The target, a RidA family protein from unclassified Candidatus Rokubacteria: MAIRALQPKGFGRPLGMYSHGMEANGLVVVAGQVGTTPDGGLAGPDVEAQTRQVFENVATVVGAAGCTMRDVIRLQTFLVSADDIAGYMAARQEVFPRYFPSGVYPPNTLLVISRLVRPEFRVEVEALAVRPTRPAAPGAARRRPQPPRRPARRR

The starting design, a 76-residue minibinder: MSSLKELYKEAKKAEKKAKKPLADWLKGLAEARGSGRKLSEKQLLRNARNMLKFEKDKENKKLVRKMIREIKKAYR

Computed backbone of the complex, before any changes:
């Protein structure tokens, strides 16, 4: 059984002693994502821009394990001000339909805490996902950790 | 369940015409076919209404309004 660190394409390597995510035995753990773009810049000063970027970053990390957002089974959200709750919820209403197209959303806990690791960060989200199991098609190439362009075909 | 089959078909047609981010939602909706999960009219309408709320493109708005009608039709 291998434990695999996840390094999404286009993400910089972590700047500290952590991985962006890990996968073991089909369980995918996503380190808390903040509102930074892949180049390390802040997506915007406001919680709305940072929330949109946070979920894009979660999607990218689970994608490195061959998952999509539909495979996410748990979210945990950290805000730094109660004043940001409305903006966070608005950004979620905007982006969640494309991530969870059925309208079934994973469980989430939202907490307001004193501070994130940098003072400009207004939101952080961590996640758990589960890689779906499926039988390999006869003669099909083995799936890679990143999402395939198309599901494996069966013949 | 033939009503949901038509909804998925219409979602796929609309995806080909749509711009992002609407195209991403429609692709995901079409791909829900065969998931084994029963979809709720309430949940689908909530998603569609949120897509409409934030949509700025005139043609995308027309597509979302059509999809709202198709969702309601599928659950009649």
């Amino acid at each position: 059984m291998a434990i695999r660190a996840l390094q999404p394409k286009g993400f910089g390597r972590p700047l500290g002693m952590y991985s962006h995510g890990m996968e073991a035995n089909g369980l995918v753990v996503v380190a808390g994502q903040v509102g930074t773009t892949p180049d390390g810049g802040l997506a915007g000063p406001d919680v709305e821009a940072q929330t949109r970027q946070v979920f894009e970053n979660v999607a990218t990390v689970v994608g490195a394990a061959g998952c999509t957002m539909r495979d996410v089974i748990r979210l945990q959200t950290f805000l730094v001000s109660a004043d940001d709750i409305a903006g966070y919820m608005a950004a979620r209403q905007e982006v969640f339909p494309r991530y969870f197209p059925s309208g079934v959303y994973p469980p989430n806990t939202l907490l307001v805490i004193s501070r994130l690791v940098r003072p400009e960060f207004r939101v952080e989200v961590e996640a758990l996902a589960v890689r779906p199991t499926r039988p390999a098609a006869p003669g099909a190439a083995r799936r890679r950790p990143q999402p395939p362009r198309r599901p494996a075909r069966r013949r | 369940m033939s009503s949901l089959k038509e909804l998925y078909k219409e979602a796929k047609k609309a995806e080909k015409k749509a711009k992002k981010p609407l195209a991403d939602w429609l692709k995901g909706l079409a791909e829900a076919r065969g998931s084994g999960r029963k979809l709720s009219e309430k949940q689908l309408l909530r998603n569609a209404r949120n897509m409409l709320k934030f949509e700025k493109d005139k043609e995308n708005k027309k597509l979302v309004r059509k999809m709202i009608r198709e969702i309601k039709k599928a659950y009649r």

The site on the target combines helical residues (Arg70, Ala90, Gln93, Glu94, Pro97 and Arg98) with a loop running from Phe100 to Tyr105. The binder meets it with helices 2 and 3 and the loop between them. Every structure and every effect on binding described here comes from computation rather than measurement. Each trial alters the incumbent, the best design so far, and is compared with it.

Q: Trial 1 combines p.Lys38Glu in the binder's loop with p.Asn50Phe in helix 3. What happens?

A: The variant is predicted to bind more weakly and is set aside. In the incumbent, Lys38 has no lasting contact with the target, while Asn50 rests against target Gln93. The variant cannot be placed reliably, and this trial alone cannot separate the charge reversal from the added ring.

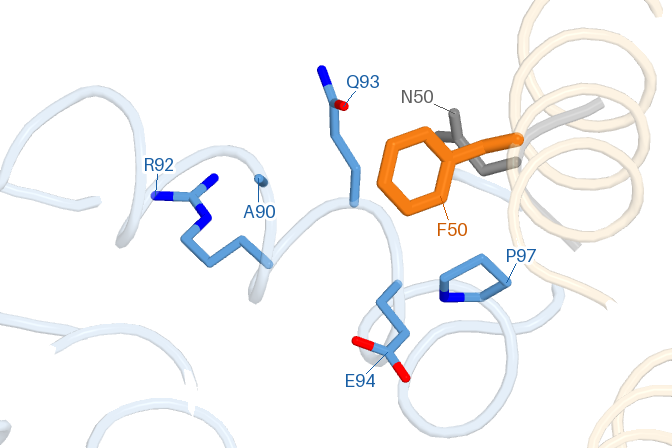
The p.Asn50Phe replacement, overlaid on the earlier pose, with the old side chain gray, the new one orange, and target residues including Gln93, Glu94 and Pro97 blue. Only one of the repeated predictions is pictured each time, with dashes for its possible hydrogen bonds; the description keeps to bonds found in a majority of the models.

Q: What does p.Asn50Phe do alone in trial 2?

A: It is predicted to destabilize the complex, so the starting design stays. With no dependable pose, the fate of the contact with target Gln93 is unknown. Phenylalanine is unfavorable here even without the change at binder position 38, but the contacts do not say why.

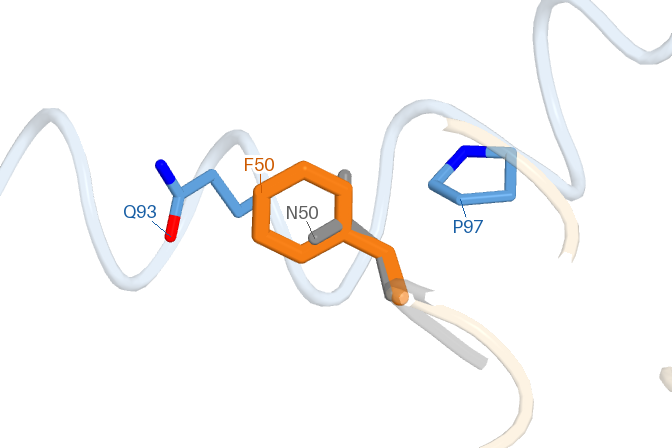
The p.Asn50Phe replacement on the earlier pose, beside target Gln93 and Pro97.

Q: Trial 3 makes p.Trp25Tyr in helix 2. How does it fare?

A: This design is predicted to bind more tightly and becomes the incumbent. Tryptophan lies against target Pro97, Arg98 and Pro101, whereas tyrosine keeps only Pro97 and Arg98. Aromatic rings pair well with proline rings and arginine side chains, and the smaller ring may simply fit this surface more comfortably.

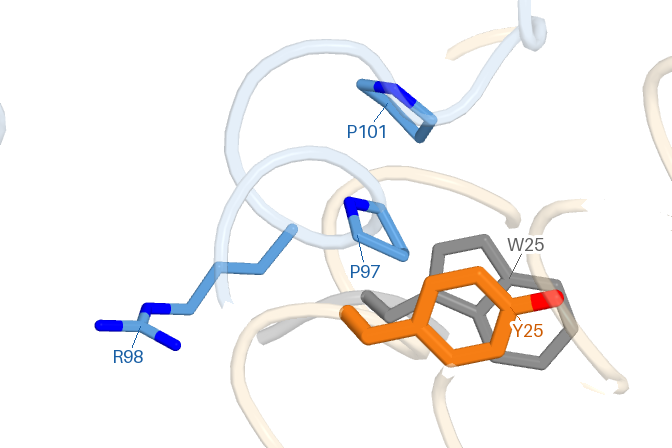
The p.Trp25Tyr replacement with target Pro97, Arg98 and Pro101.

Q: What follows from p.Gly28Glu, in helix 2, in trial 4?

A: Much weaker binding is predicted, and glycine stays. Gly28 only grazes target Arg70 and Pro101, and the glutamate variant has no clear binding position. Although an acid near Arg70 might seem attractive, a plausible reading is that the helix passes too close to the target to leave room for it.

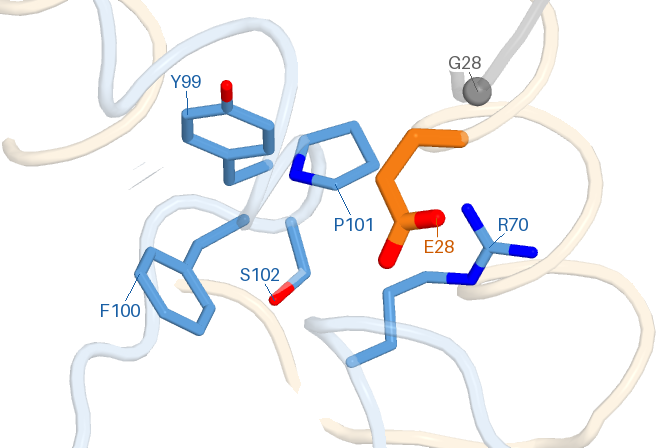
The p.Gly28Glu replacement on the earlier pose, near target Arg70 and Tyr99 to Ser102.

Q: Trial 5 puts p.Leu39Phe into the binder's loop. What is the effect?

A: The replacement is predicted to destabilize the complex greatly and is dropped. Leu39 sits against target Ser102, but no trustworthy arrangement emerges with phenylalanine. Both side chains are hydrophobic, which suggests that shape matters: a broad, rigid ring may not fit where leucine meets the target loop.

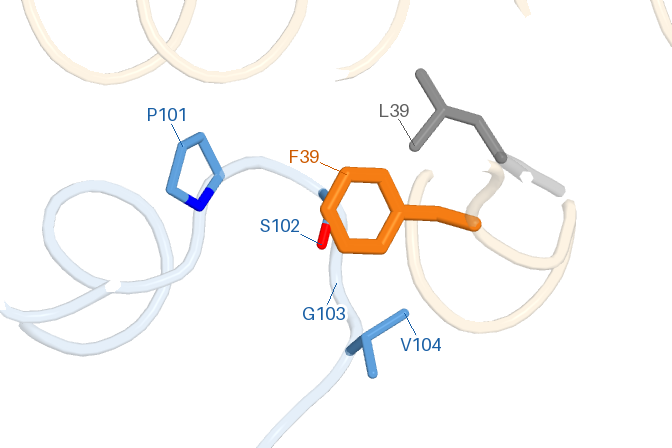
The p.Leu39Phe replacement on the earlier pose, alongside target Pro101 to Val104.

Q: How does p.Met51Val, in helix 3, compare in trial 6?

A: The variant is predicted to bind far more weakly, so methionine remains. Met51 leans on target Pro97, and the valine design cannot be positioned with confidence. Valine is shorter and branches next to the backbone, so it may both fall short of the proline and suit the helix less well.

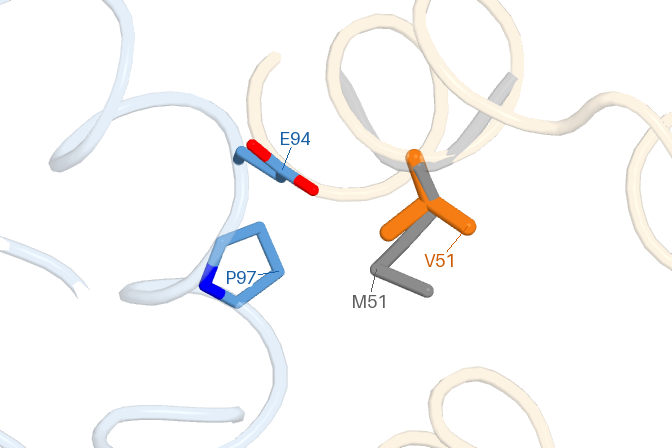
The p.Met51Val replacement on the earlier pose, with target Glu94 and Pro97.

Q: Trial 7 introduces p.Arg33Leu in helix 2. What results?

A: It is predicted to stabilize the complex and is carried forward. Arg33 has no consistent partner on the target, while Leu33 merely brushes target Pro148, outside the main site, and the binder's pose shifts. So faint a contact does not explain the gain, which may be indirect.

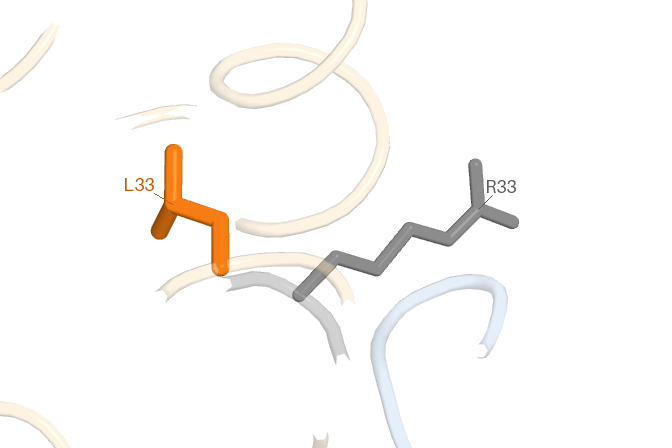
The p.Arg33Leu replacement, with the old binder laid onto the new pose and no target residue close enough to draw.

Q: In trial 8, what does p.Tyr25Arg do?

A: Binding is predicted to be much weaker, and Tyr25 is retained. Its ring covers target Pro97 and Arg98, whereas the arginine variant yields no reliable pose. Arginine probably fails to supply the aromatic face that tyrosine and tryptophan share, and it would bring a positive charge close to target Arg98.

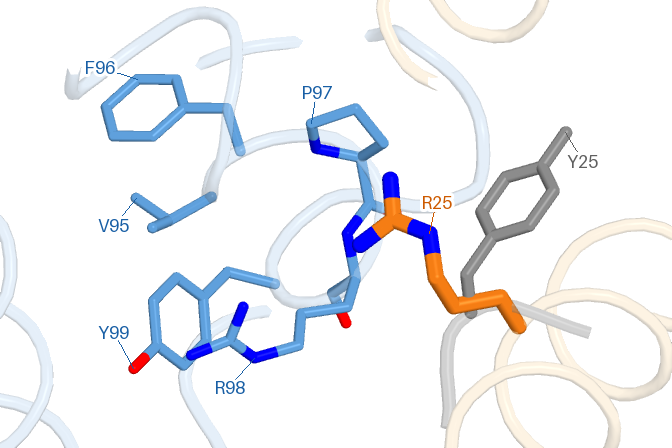
The p.Tyr25Arg replacement on the earlier pose, facing target Val95 to Tyr99.

Q: Trial 9 makes p.Asn47Ile in helix 3. How does the complex respond?

A: It is predicted to be strongly destabilized, so the incumbent stands. Asn47 touches target Pro97 and hydrogen-bonds to target Tyr105 and to the backbone of target Phe100 and Pro101. The variant's placement is uncertain, but isoleucine's side chain cannot form such bonds and would likely leave those polar groups without a partner.

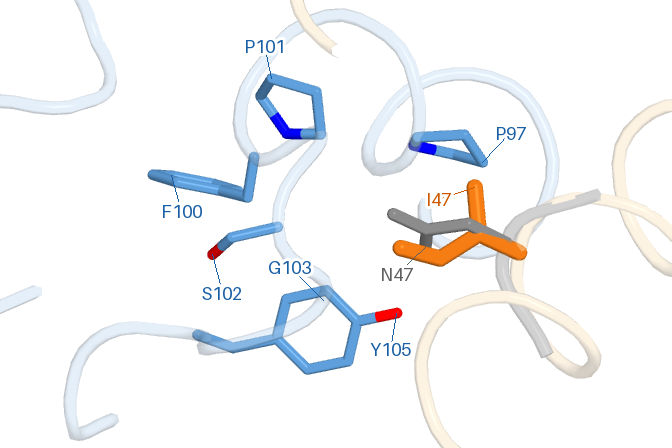
The p.Asn47Ile replacement on the earlier pose, among target residues including Pro97, Phe100, Pro101 and Tyr105.

Q: What comes of p.Leu33Pro in trial 10?

A: The design is predicted to bind far more weakly and is discarded. Leu33 has only its glancing contact with target Pro148 to lose, yet the variant has no convincing pose. Proline lacks the backbone NH used in helical hydrogen bonding, so distortion of helix 2 is the likely cause.

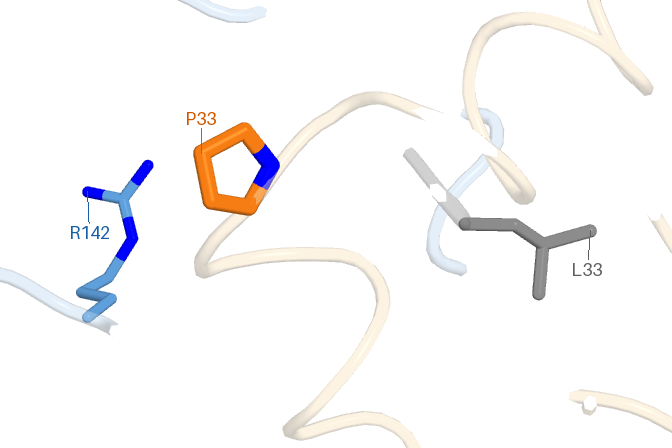
The p.Leu33Pro replacement on the earlier pose, with target Arg142.

Q: Trial 11 makes p.Asn47Gly. What is the outcome?

A: A large loss of stability is predicted for the complex, and Asn47 stays. No dependable arrangement appears, and glycine has no side chain to reach the target's loop backbone or Tyr105. Since both isoleucine and glycine fare badly, the missing amide is a better explanation than crowding alone.

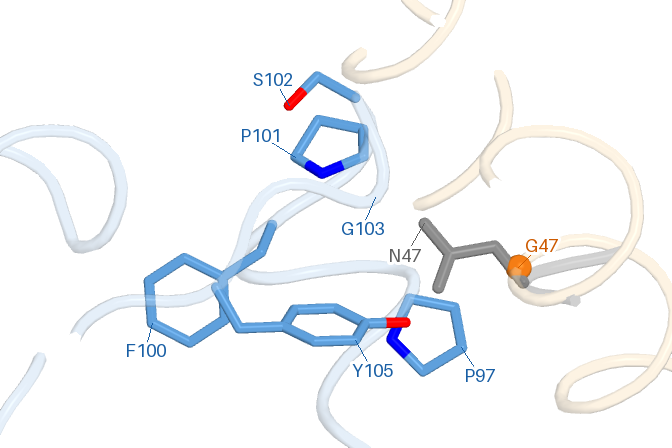
The p.Asn47Gly replacement on the earlier pose, with target Pro97, Phe100 to Gly103, and Tyr105.

Q: How does p.Ala32Val, in helix 2, fare in trial 12?

A: Tighter binding is predicted, making this the new incumbent. Ala32 scarcely reaches target Ser102, but Val32 settles against both Pro101 and Ser102 as the pose shifts. The extra methyl groups plausibly fill space beside the target loop, although the repositioning may also contribute.

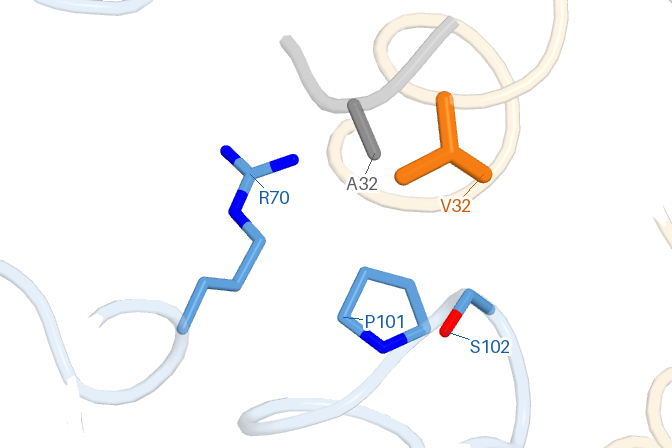
The p.Ala32Val replacement with target Arg70, Pro101 and Ser102.

Q: Trial 13 pairs p.Ser35Phe in helix 2 with p.Gln43Ile in helix 3. What do they do?

A: Together they are predicted to destabilize the complex severely, and neither is kept. In the incumbent, Ser35 makes no regular target contact and Gln43 lies against target Gly103. Both replacements exchange a polar side chain for a hydrophobic one, but with no reliable pose and no separate trials, neither can take the blame.

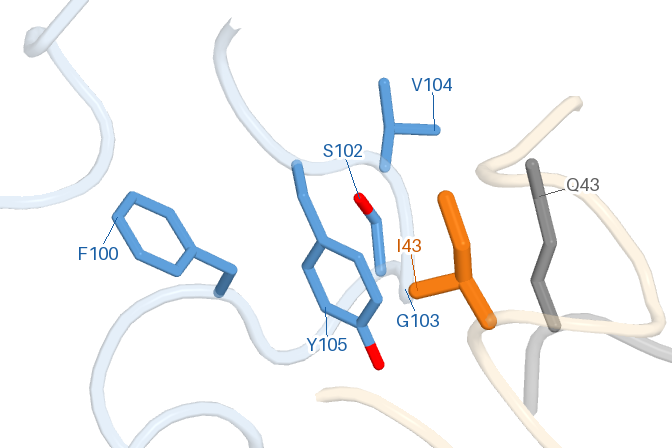
The p.Gln43Ile replacement on the earlier pose, near target Phe100 and Ser102 to Tyr105.

Q: What is the effect of p.Phe54Leu, in helix 3, in trial 14?

A: The variant is predicted to bind much more weakly, so phenylalanine remains. Phe54 spans target Ala90, Gln93 and Glu94, whereas leucine misses Ala90. Elsewhere, binder Pro21 loses target Arg98, binder Val32 loses target Ser102, and binder Lys53 gives up a hydrogen bond to target Gln93. The broad ring may therefore help seat the whole binder.

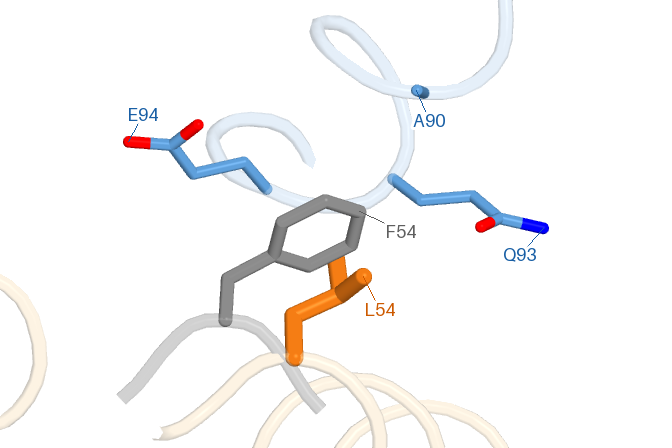
The p.Phe54Leu replacement with target Ala90, Gln93 and Glu94.

Q: Trial 15 combines p.Gln43Arg and p.Asn50Tyr, both in helix 3. What happens?

A: The pair is predicted to stabilize the complex, and both enter the incumbent. Arg43 keeps glutamine's contact with target Gly103 and extends to Val104, while Tyr50 meets target Gln93 as asparagine does. Arginine's reach or tyrosine's surface could help, but neither is isolated. Despite the earlier phenylalanine result, position 50 can hold a ring in this setting.

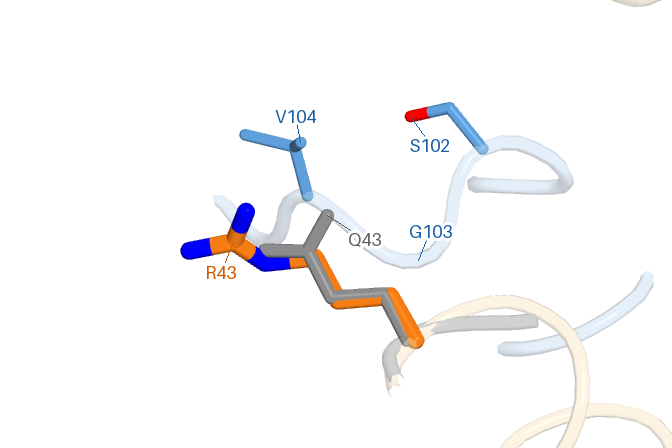
The p.Gln43Arg replacement with target Ser102, Gly103 and Val104.

Q: Trial 16 applies p.Phe54Leu to this incumbent. How does it fare here?

A: Far weaker binding is again predicted, and the replacement is rejected. Leucine now touches only target Glu94, losing Ala90 and Gln93, and the hydrogen bond from binder Lys53 to target Gln93 disappears again. The same outcome in two backgrounds supports the inference that this stretch of target helix needs more coverage than leucine offers.

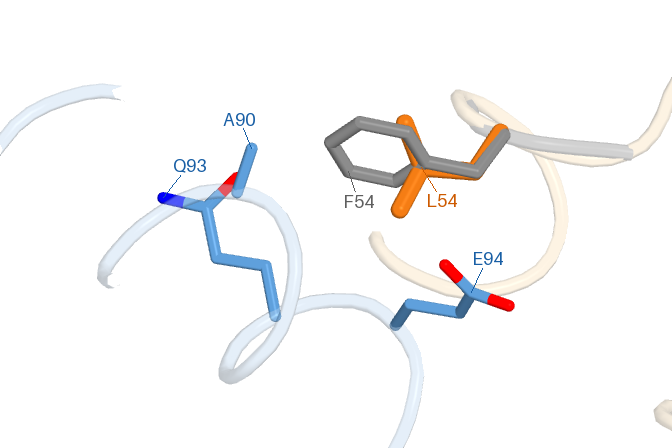
The p.Phe54Leu replacement beside target Ala90, Gln93 and Glu94, with the old binder laid onto the new pose.

Q: What does p.Glu31Asp, in helix 2, do in trial 17?

A: Predicted binding is about the same, and the incumbent keeps Glu31. Either acid forms a salt bridge with target Arg70. The negative charge appears to matter more than side-chain length, perhaps because the flexible arginine can adjust to a shorter partner.

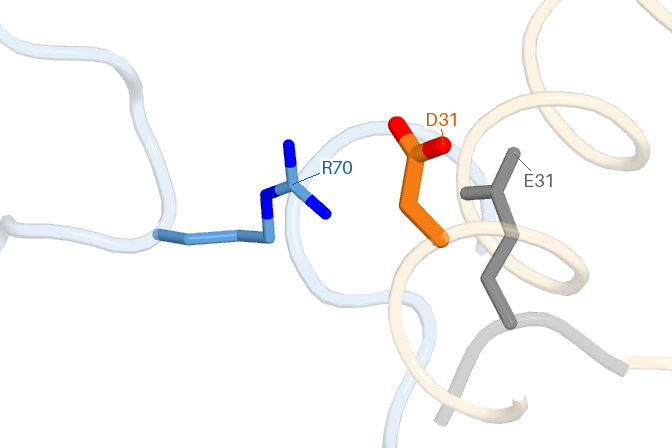
The p.Glu31Asp replacement with target Arg70.

Q: Trial 18 makes p.Tyr50Leu. What is the result?

A: The predicted stability of the complex is essentially unchanged, so Tyr50 stays. Leucine maintains the contact with target Gln93 and adds Pro97, while binder Phe54 loses target Ala90. These changes may offset each other, and neither tyrosine's ring nor its hydroxyl seems essential.

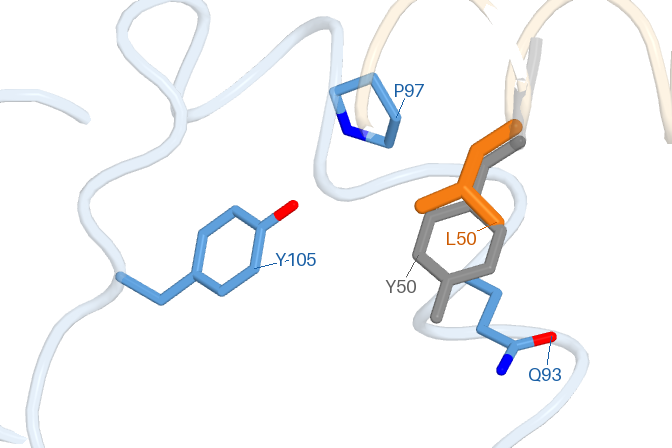
The p.Tyr50Leu replacement with target Gln93, Pro97 and Tyr105.

Q: How does p.Arg46Phe, in helix 3, compare in trial 19?

A: It is predicted to weaken binding and is not adopted. Arg46 lies against target Tyr105 and hydrogen-bonds to it and to the backbone of target Gly103. Phenylalanine keeps only the packing. Binder Arg43 picks up a hydrogen bond to that backbone, and binder Tyr50 gains one to target Gln93 as binder Lys53 loses its own. These new bonds apparently do not make up for the old ones.

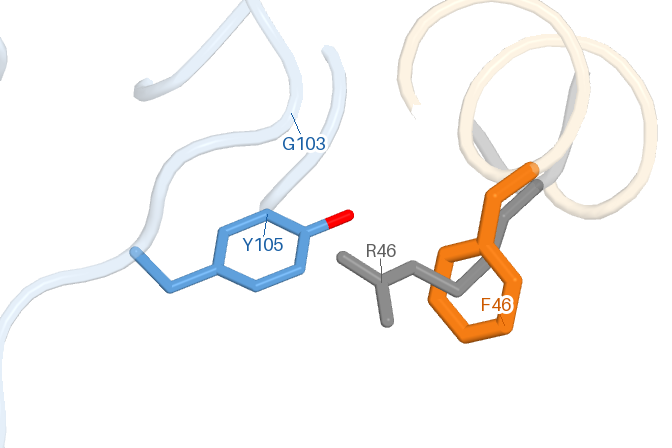
The p.Arg46Phe replacement with target Gly103 and Tyr105.

The best design overall is the incumbent from trial 15: MSSLKELYKEAKKAEKKAKKPLADYLKGLAEVLGSGRKLSEKRLLRNARYMLKFEKDKENKKLVRKMIREIKKAYR

It carries p.Trp25Tyr, p.Ala32Val, p.Arg33Leu, p.Gln43Arg and p.Asn50Tyr. It is predicted to bind far more tightly than the starting design, and its interface is modelled with confidence.

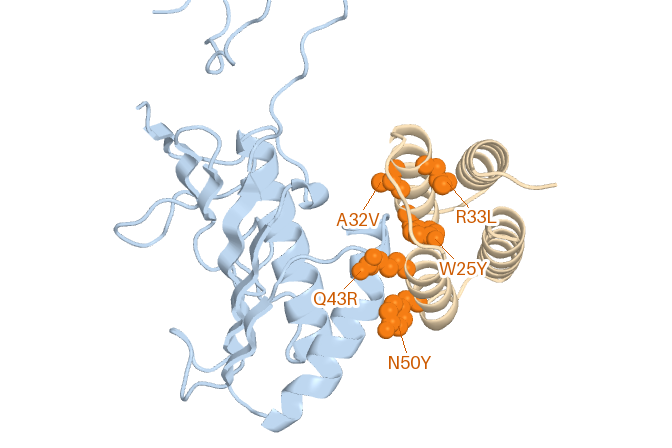
The whole final complex, with the target pale blue, the binder pale orange, and side chains that differ from the start as orange spheres.

Against this target, the predictions favor a binder that hydrogen-bonds to the Phe100 to Tyr105 loop and packs closely around it. Binder Asn47 supplies an amide and Arg46 a long hydrogen-bond donor, both reaching the loop backbone and target Tyr105. Binder Val32, Leu39 and Leu44 provide aliphatic packing on target Pro101 and Ser102, though Leu44 is never varied. Arg43 is favored together with Tyr50, where leucine serves about equally well.

On the target's helical surface, the predictions favor tyrosine at binder position 25 against Pro97 and Arg98, methionine at 51 against Pro97, and phenylalanine at 54 across Ala90, Gln93 and Glu94. Either acid at 31 pairs with target Arg70, and leucine is preferred at 33 for reasons the contacts leave open. The binder changes they disfavor are losing the amide at 47, shortening Met51 to valine or Phe54 to leucine, and introducing arginine at 25, glutamate at 28 or proline at 33. They also count against phenylalanine at 39, 46 or 50, and against Phe35 combined with Ile43.